# Shaping a minibinder for an Azospirillum response regulator

The surface in question belongs to a response regulator from Azospirillum and is made of two helical stretches and a neighbouring loop. The binder is a 94-residue miniprotein. All structures and outcomes here are model-based predictions, untested by experiment.

Target sequence: MSTVMVVEHDAVLRARMADALRKAGFDVEEVAGGQAALARLNEGVCPALILLGLNLQDPGMNGWEFRAALLQDPDLAHMPVCVVIDAGTEEETAERLCAAGVLRHPVKDAQLVRMAHRCAGHAAPDDDGA

Starting binder: SLERKVYIFEKVFDKIKKAVKKYEKGITLDYKILPPKPKNGNEDLIIFVVDFYNKSTGSKGKLTMTFIDDKLEVVSYNGISEKIKEIIEKVLKQ

A model of the two together, with the target as the first chain:
């Protein structure tokens, strides 16, 4: 049973992504901002994958700052992160965040679920009994 | 190199600071580099964060930048007015 942490400030989009992942069998931790996400991780939430919306509008810690904070912490630096970008973000930019995967809005549920299985695959890949 | 990227950023920061302070008196700009201690020559991710603060109004803003293909680019604005965004983007064009 794998937990995906969804870090996204847009409540409608966050809920849609969480719903798609839950339907696919993931537990989901929904977080609206980078500072709150970091606080949950420091409290001991241990997701198999962090799904990060880079357009976070959190004045305390945006998505770029959050990713940098993860990379600086030896306990958190190894967590797989998949970044979700909008039209204003180049894919090459998102790849500089050492991401395990990149998705671009609009993201279809099937794309999201395939990426989650791939990025969290050490814990729960396509578990079809192979 | 990290040293060259920091020099480029600091030149751009100075231009931004001058232009923004000309528009809005009382605003303070400062910056930080993330991660604060690049080590082992690993420079894959270097993020520059510019904090804006107006002591008189309590207004706060944030500009986040990184290098993309050896060019310094903006990757995020938080709490920055449209006019200040325009000023920043004009500076970045020249």
């Amino acid at each position: 049973m794998s937990t995906v942490m969804v870090v996204e400030h847009d409540a409608v989009l966050r809920a849609r992504m969480a719903d798609a992942l839950r339907k696919a069998g993931f537990d989901v931790e929904e977080v609206a901002g980078g500072q709150a996400a970091l606080a949950r991780l420091n409290e001991g939430v241990c997701p198999a994958l962090i799904l990060l919306g880079l357009n976070l509008q959190d004045p305390g810690m945006n998505g770029w700052e959050f990713r940098a904070a993860l990379l600086q912490d030896p306990d958190l630096a190894h967590m797989p992160v998949c970044v979700v970008i909008d039209a204003g973000t180049e894919e090459e930019t998102a790849e500089r965040l050492c991401a395990a995967g990149v998705l671009r809005h609009p993201v279809k549920d099937a794309q999201l679920v395939r990426m989650a299985h791939r990025c969290a695959g050490h814990a729960a890949p396509d578990d079809d009994g192979a | 190199s990290l040293e060259r990227k920091v020099y480029i950023f600091e030149k751009v920061f100075d231009k931004i600071k001058k232009a923004v302070k000309k528009y809005e008196k009382g605003i303070t700009l400062d910056y930080k580099i993330l991660p604060p201690k690049p080590k082992n020559g690993n420079e894959d991710l270097i993020i520059f964060v510019v904090d804006f603060y107006n002591k008189s109004t309590g207004s706060k803003g944030k500009l986040t930048m990184t290098f993309i293909d050896d060019k310094l680019e903006v990757v995020s604005y938080n709490g920055i007015s449209e006019k200040i965004k325009e000023i920043i983007e004009k500076v970045l064009k020249q």

Each trial alters the binder and is compared with the best design so far. Substitutions are carried forward only where stated.

## The binder's strands and the target's helices

Trial 1. Is binding lost with L45A in the binder's second strand and K62Q in its third?

Result: Yes, predicted binding declines. Neither the starting design nor this variant settles into a reliable position on the target, so there are no contacts to explain the drop.

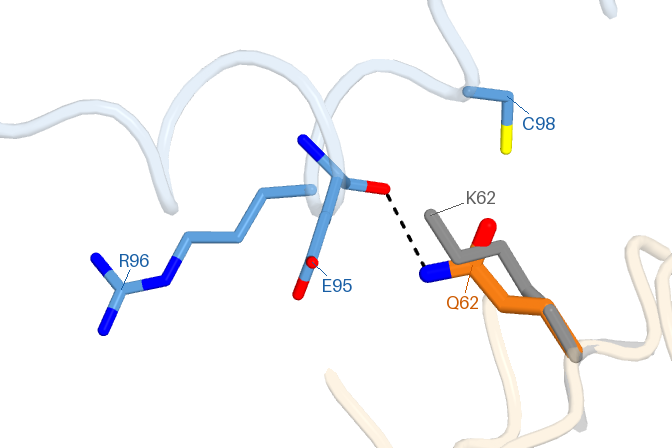
K62Q near the target's Glu95, Arg96 and Cys98, with the old binder laid onto the new pose, the old side chain gray, the new one orange and target residues blue. In every panel, a dashed line is a polar contact in that particular model; some don't hold up in repeat predictions, and the text doesn't count them.

Trial 2. Which way does affinity move with P36I, in the first strand?

Result: Upward, in the prediction. The binder now has a defined position, with its Ile36 resting against the target's Ala68 and Leu71. Isoleucine offers a branched hydrophobic side chain and suits a strand better than proline, and either property could help. P36I is carried forward.

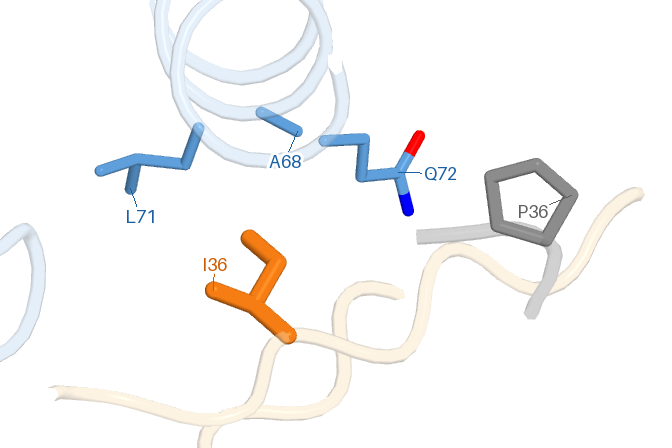
P36I by the target's Ala68, Leu71 and Gln72, with the old binder laid onto the new pose.

Trial 3. How do K32Y in the first strand and V75F in the fourth alter the interaction?

Result: The predicted interaction is greatly diminished. The binder's Lys32 forms a salt bridge with the target's Glu65, and its Val75 lies against the target's Trp64. After the substitutions, the binder can no longer be placed with confidence. Tyrosine lacks the positive charge and phenylalanine may crowd the tryptophan, but their effects cannot be separated.

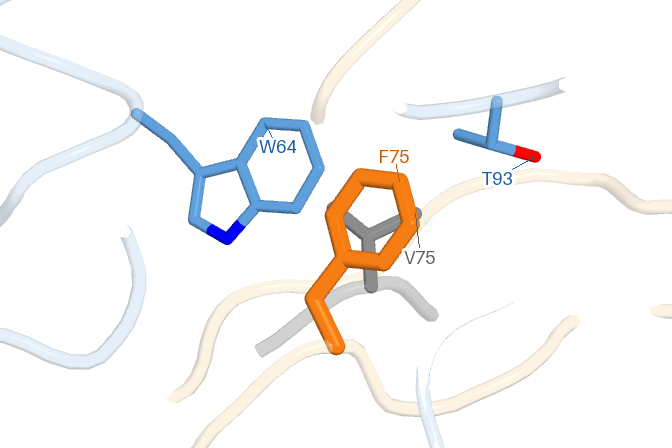
V75F beside the target's Trp64 and Thr93.

Trial 4. Where do K32T and the second-strand substitution I47P belong: stronger binder, weaker binder or no change?

Result: A much weaker binder, as modelled. Threonine cannot reproduce the salt bridge to the target's Glu65. Proline replaces the binder's Ile47, which touches the target's Trp64, and removes a backbone NH that strands use for pairing. Either could explain why the docking becomes uncertain.

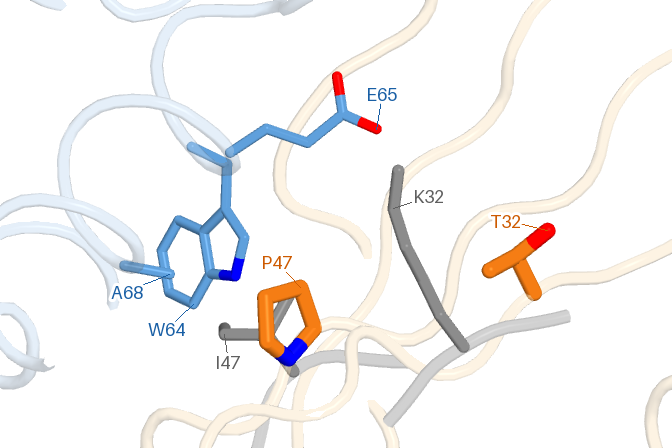
I47P and K32T with the target's Trp64, Glu65 and Ala68.

Trial 5. How does L34A, in the first strand, fare against the best design so far?

Result: It is predicted to fare far worse. The binder's Leu34 covers the target's Ala68, and with alanine in its place no dependable complex emerges. Since this is a lone substitution, the leucine clearly matters, probably because a partner as small as Ala68 needs a long hydrophobic side chain to reach it.

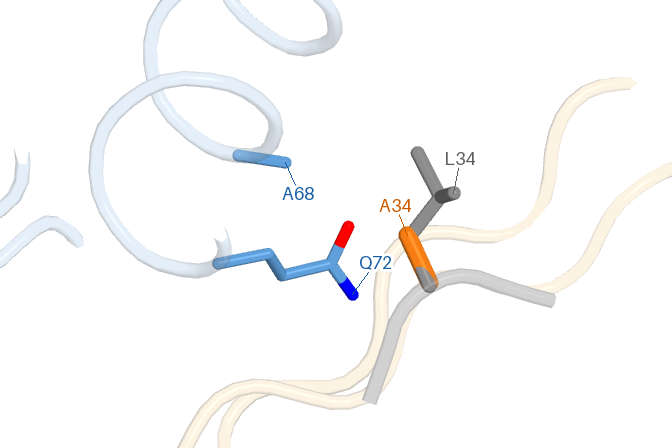
L34A opposite the target's Ala68 and Gln72.

## Across the sheet to the target's loop

Trial 6. Is binding lost with L45F in the second strand and N78I in the fourth?

Result: No, binding is predicted to improve. The binder's Leu45 meets the target's Arg96 and Leu97, while the broader phenylalanine also reaches Trp64 and Thr93. At binder position 78, hydrogen bonds to the target's Gln57 and Asn62 give way to packing against Gln57 and Pro59. The binder's Lys62 also comes to rest on Pro59 and hydrogen-bonds to its backbone. Wider nonpolar contact plausibly explains the shared gain, and both substitutions stay.

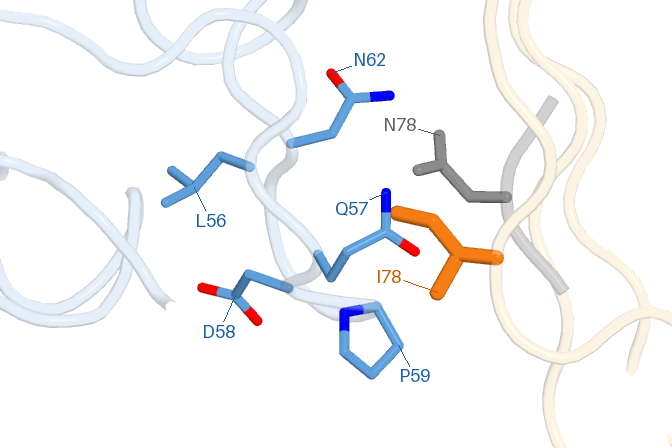
N78I against the target's Leu56, Gln57, Asp58, Pro59 and Asn62.

Trial 7. In which direction does affinity go with N42E in a loop and S76D in the fourth strand?

Result: Predicted affinity rises. Binder residue 42 makes no lasting contact in either form. The binder's Ser76 grazes the target's Asn55, Gln57 and Asn62, and aspartate adds light touches on Leu54, Leu56 and Trp64. Elsewhere, the backbone of the binder's Glu43 gains a hydrogen bond to the target's Arg96. That bond may contribute, but neither substitution can take the credit alone. Both are kept.

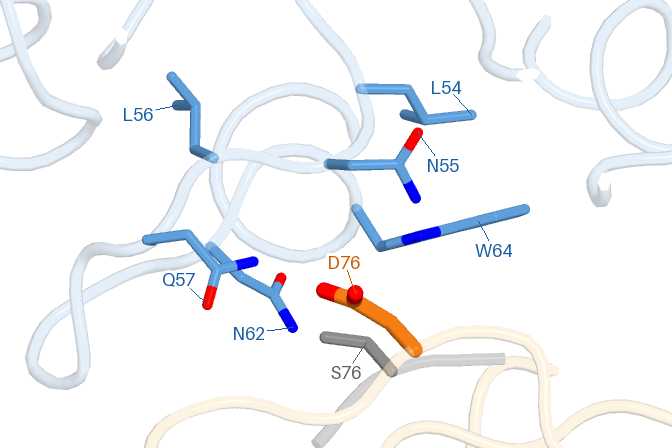
S76D near the target's Leu54, Asn55, Leu56, Gln57, Asn62 and Trp64.

Trial 8. What do F45L and the third-strand substitution T66M do to the interaction?

Result: The modelled interaction is diminished. Leucine at binder position 45 keeps Arg96 but gives up the target's Trp64, Thr93 and Leu97. Methionine at 66 leans on Trp64, where threonine only brushes Thr93, and the binder's Glu43 loses its backbone bond. The pattern suggests that methionine does not replace the aromatic ring's coverage, though it could also do harm itself.

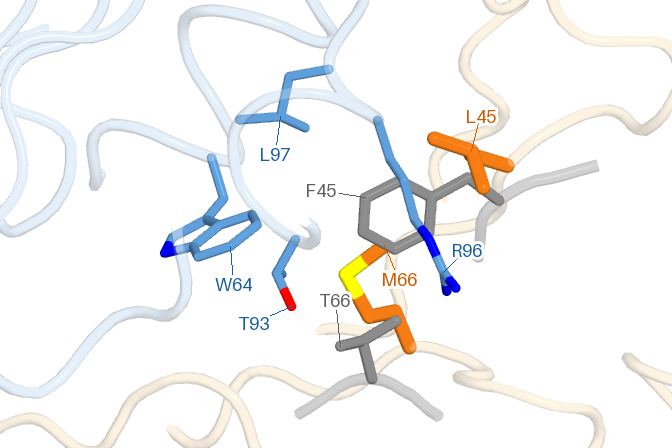
F45L and T66M among the target's Trp64, Thr93, Arg96 and Leu97.

Trial 9. Do S59K and T66A, both in the third strand, make a stronger binder, a weaker one or no change?

Result: Essentially no predicted change. Binder residue 59 has no persistent target contact as serine or lysine, and alanine at 66 loses only a faint touch on the target's Thr93. The threonine seems to contribute little.

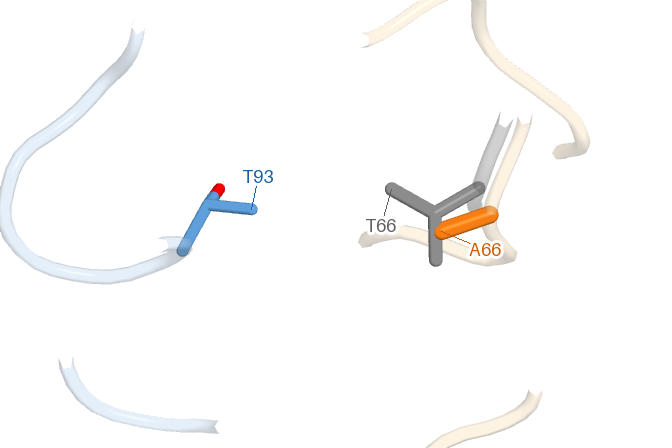
T66A across from the target's Thr93.

Trial 10. How does a variant with T66H and I78K compare with the best design so far?

Result: It fares far worse in the prediction. Histidine at binder position 66 skims the target's Thr93, as threonine does. The binder's Ile78 spans the target's Gln57, Asp58 and Pro59, whereas lysine retains only Gln57, and the bond from the binder's Glu43 disappears. Lysine forms no salt bridge with Asp58 to compensate. Lost packing on the loop is a plausible cause, although the histidine may share the blame.

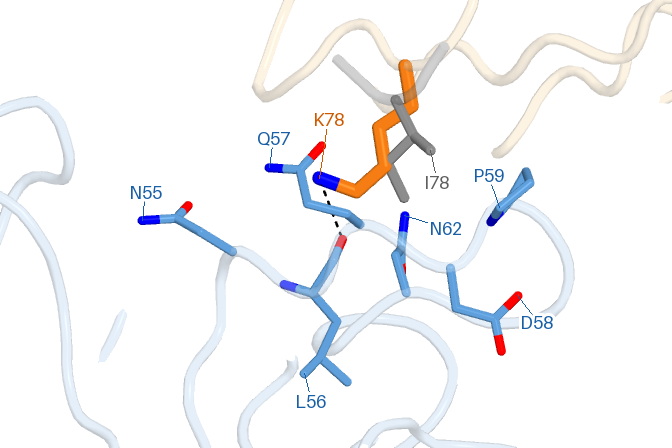
I78K beside the target's loop, including Gln57, Asp58 and Pro59.

## Around Arg96 and beyond the contact surface

Trial 11. Is binding lost with P38Q, in the loop after the first strand?

Result: No, the model predicts a gain. The binder's Pro38 has no regular partner. Glutamine lies along the target's Arg96 and hydrogen-bonds to both its side chain and its backbone. An amide can donate and accept hydrogen bonds, which likely suits this double role. P38Q joins the design.

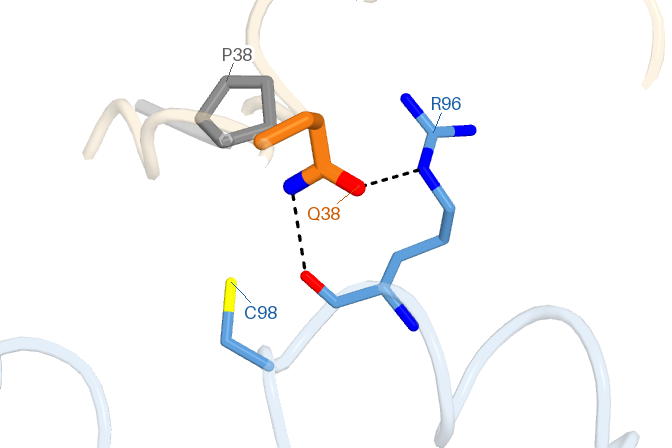
P38Q with the target's Arg96 and Cys98.

Trial 12. Which way does affinity move with I68V, in the third strand?

Result: Nowhere much; predicted affinity stays put. Isoleucine and valine both make only glancing contact with the target's Thr93, so one carbon fewer appears to matter little.

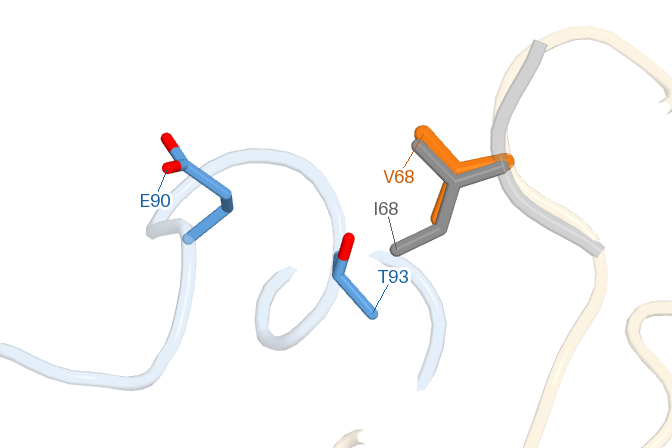
I68V near the target's Glu90 and Thr93.

Trial 13. How do R4E and D14E, in the first helix, affect the interaction?

Result: They leave the computed interaction about as it is. Neither binder position engages the target before or after, which probably explains why even a charge reversal is tolerated.

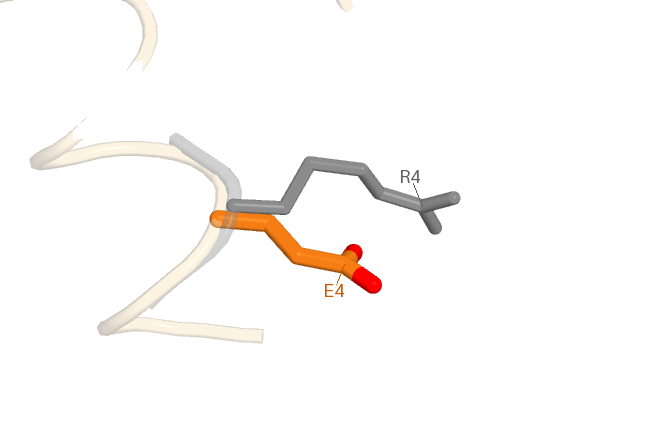
R4E, with no target residue close enough to be drawn.

Trial 14. Into which bin does Q38E fall: stronger, weaker or unchanged?

Result: A weaker binder, by prediction. Glutamate forms a salt bridge with the target's Arg96, but glutamine's hydrogen bonds and packing are lost, as is the backbone bond from the binder's Glu43. A charged glutamate cannot donate a hydrogen bond to a backbone carbonyl, and one ion pair seems a poor trade for that network.

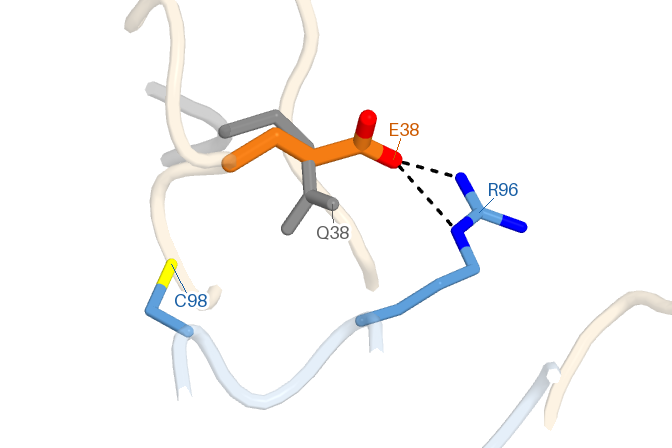
Q38E facing the target's Arg96 and Cys98.

Trial 15. How does the loop substitution E43A fare against the best design so far?

Result: About equally, as computed. Binder residue 43 bonds to the target's Arg96 through its backbone, and alanine preserves that bond. The glutamate side chain appears dispensable.

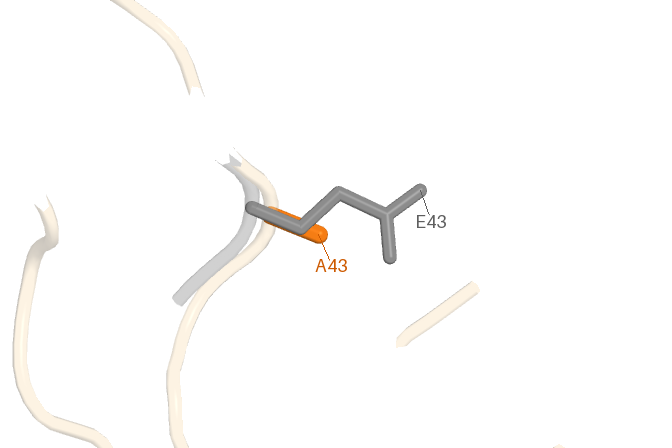
E43A, with no target residue near enough to be shown.

## The third strand and the first

Trial 16. Is binding lost with K62T, in the third strand?

Result: Yes, modelled binding declines. The binder's Lys62 stretches over the target's Pro59, Asn62 and Glu65, forming a salt bridge with Glu65 and a hydrogen bond to the Pro59 backbone. Threonine keeps only the hydrogen bond. Length and positive charge both look useful here.

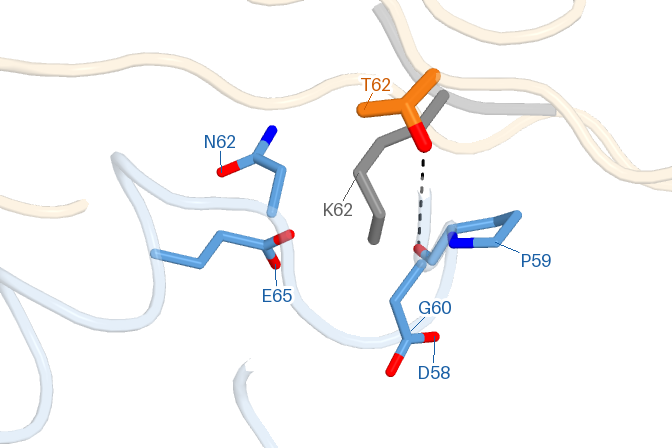
K62T by the target's Asp58, Pro59, Gly60, Asn62 and Glu65.

Trial 17. Where does affinity go with I36W in the first strand and D44Q in the following loop?

Result: Sharply downward, in the prediction. The binder's Ile36 here touches the target's Leu71, and tryptophan extends this to Ala68 and Leu97, while the backbone of the binder's Pro35 gains a hydrogen bond to the target's Gln72. However, glutamine at 44 loses aspartate's light touch on the target's Arg96, and the binder's Gln38 loses its hydrogen bonds and packing there. Either the bulky ring or the loop substitution may displace Gln38, at a cost the new contacts apparently cannot cover.

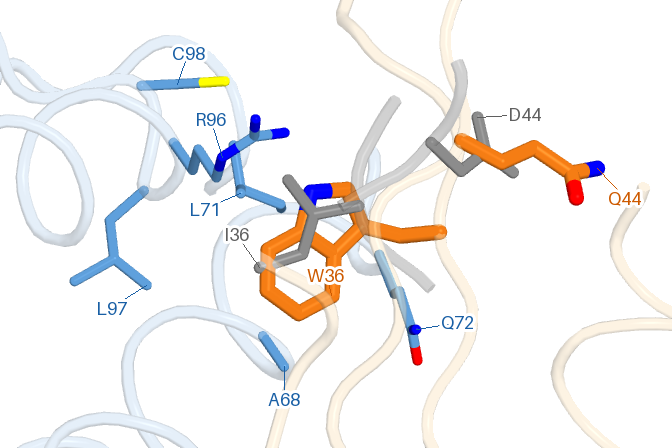
I36W and D44Q with the target's Ala68, Leu71, Gln72, Arg96, Leu97 and Cys98.

Trial 18. How does T66V alter the interaction?

Result: The predicted interaction is enhanced. Valine exchanges threonine's hydroxyl for a methyl group, keeping the light contact with the target's Thr93 and adding one with Trp64. The binder's Ile36 also reaches the target's Leu97. A compact, branched, nonpolar residue may help the sheet settle, which would fit the lack of gain in variants carrying alanine, methionine or histidine here, though each had a second substitution. T66V is kept.

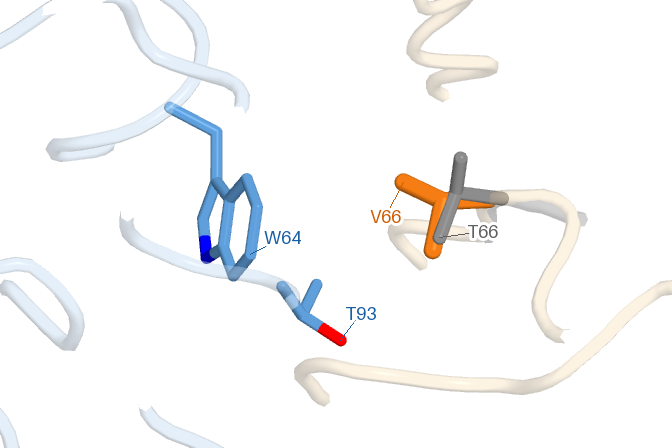
T66V next to the target's Trp64 and Thr93.

## The whole interface

The best design overall comes from trial 18 and carries P36I, P38Q, N42E, L45F, T66V, S76D and N78I. It is predicted to bind far better than the start, with a confidently modelled interface.

Final binder: SLERKVYIFEKVFDKIKKAVKKYEKGITLDYKILPIKQKNGEEDFIIFVVDFYNKSTGSKGKLTMVFIDDKLEVVDYIGISEKIKEIIEKVLKQ

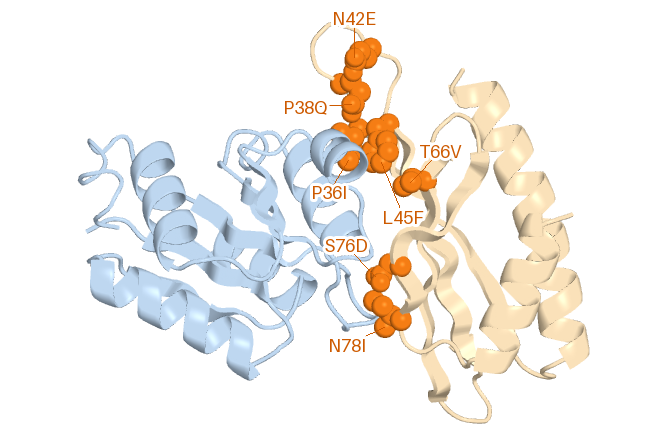
The final complex, with the target pale blue, the binder pale orange and side chains that differ from the start as orange spheres.

The predictions favor a hydrophobic sheet face over the target's Trp64, Ala68, Leu71 and Leu97. On the binder, that means a long aliphatic residue at 34, isoleucine at 36, an aromatic ring at 45 and compact valine at 66. The binder's Ile47, Thr64 and Val75 also lie against Trp64, and its Ile78 covers the target's Gln57 and Pro59.

Around this face, the models favor binder lysines at 32 and 62 paired with the target's Glu65, though only Lys62 is varied alone. The binder's Asp51 sits near that same negative charge, a possible repulsion no trial examines. The target's Arg96 is best served by a neutral amide at binder position 38 and a backbone hydrogen bond from 43, where alanine does about as well as glutamate.

The predictions argue against shortening the binder's Leu34 or Lys62 and against replacing its Gln38 with glutamate. Less certainly, since these come in pairs, they disfavor a smaller residue at binder position 45, proline at 47, large rings at 36 or 75, and lysine at 78.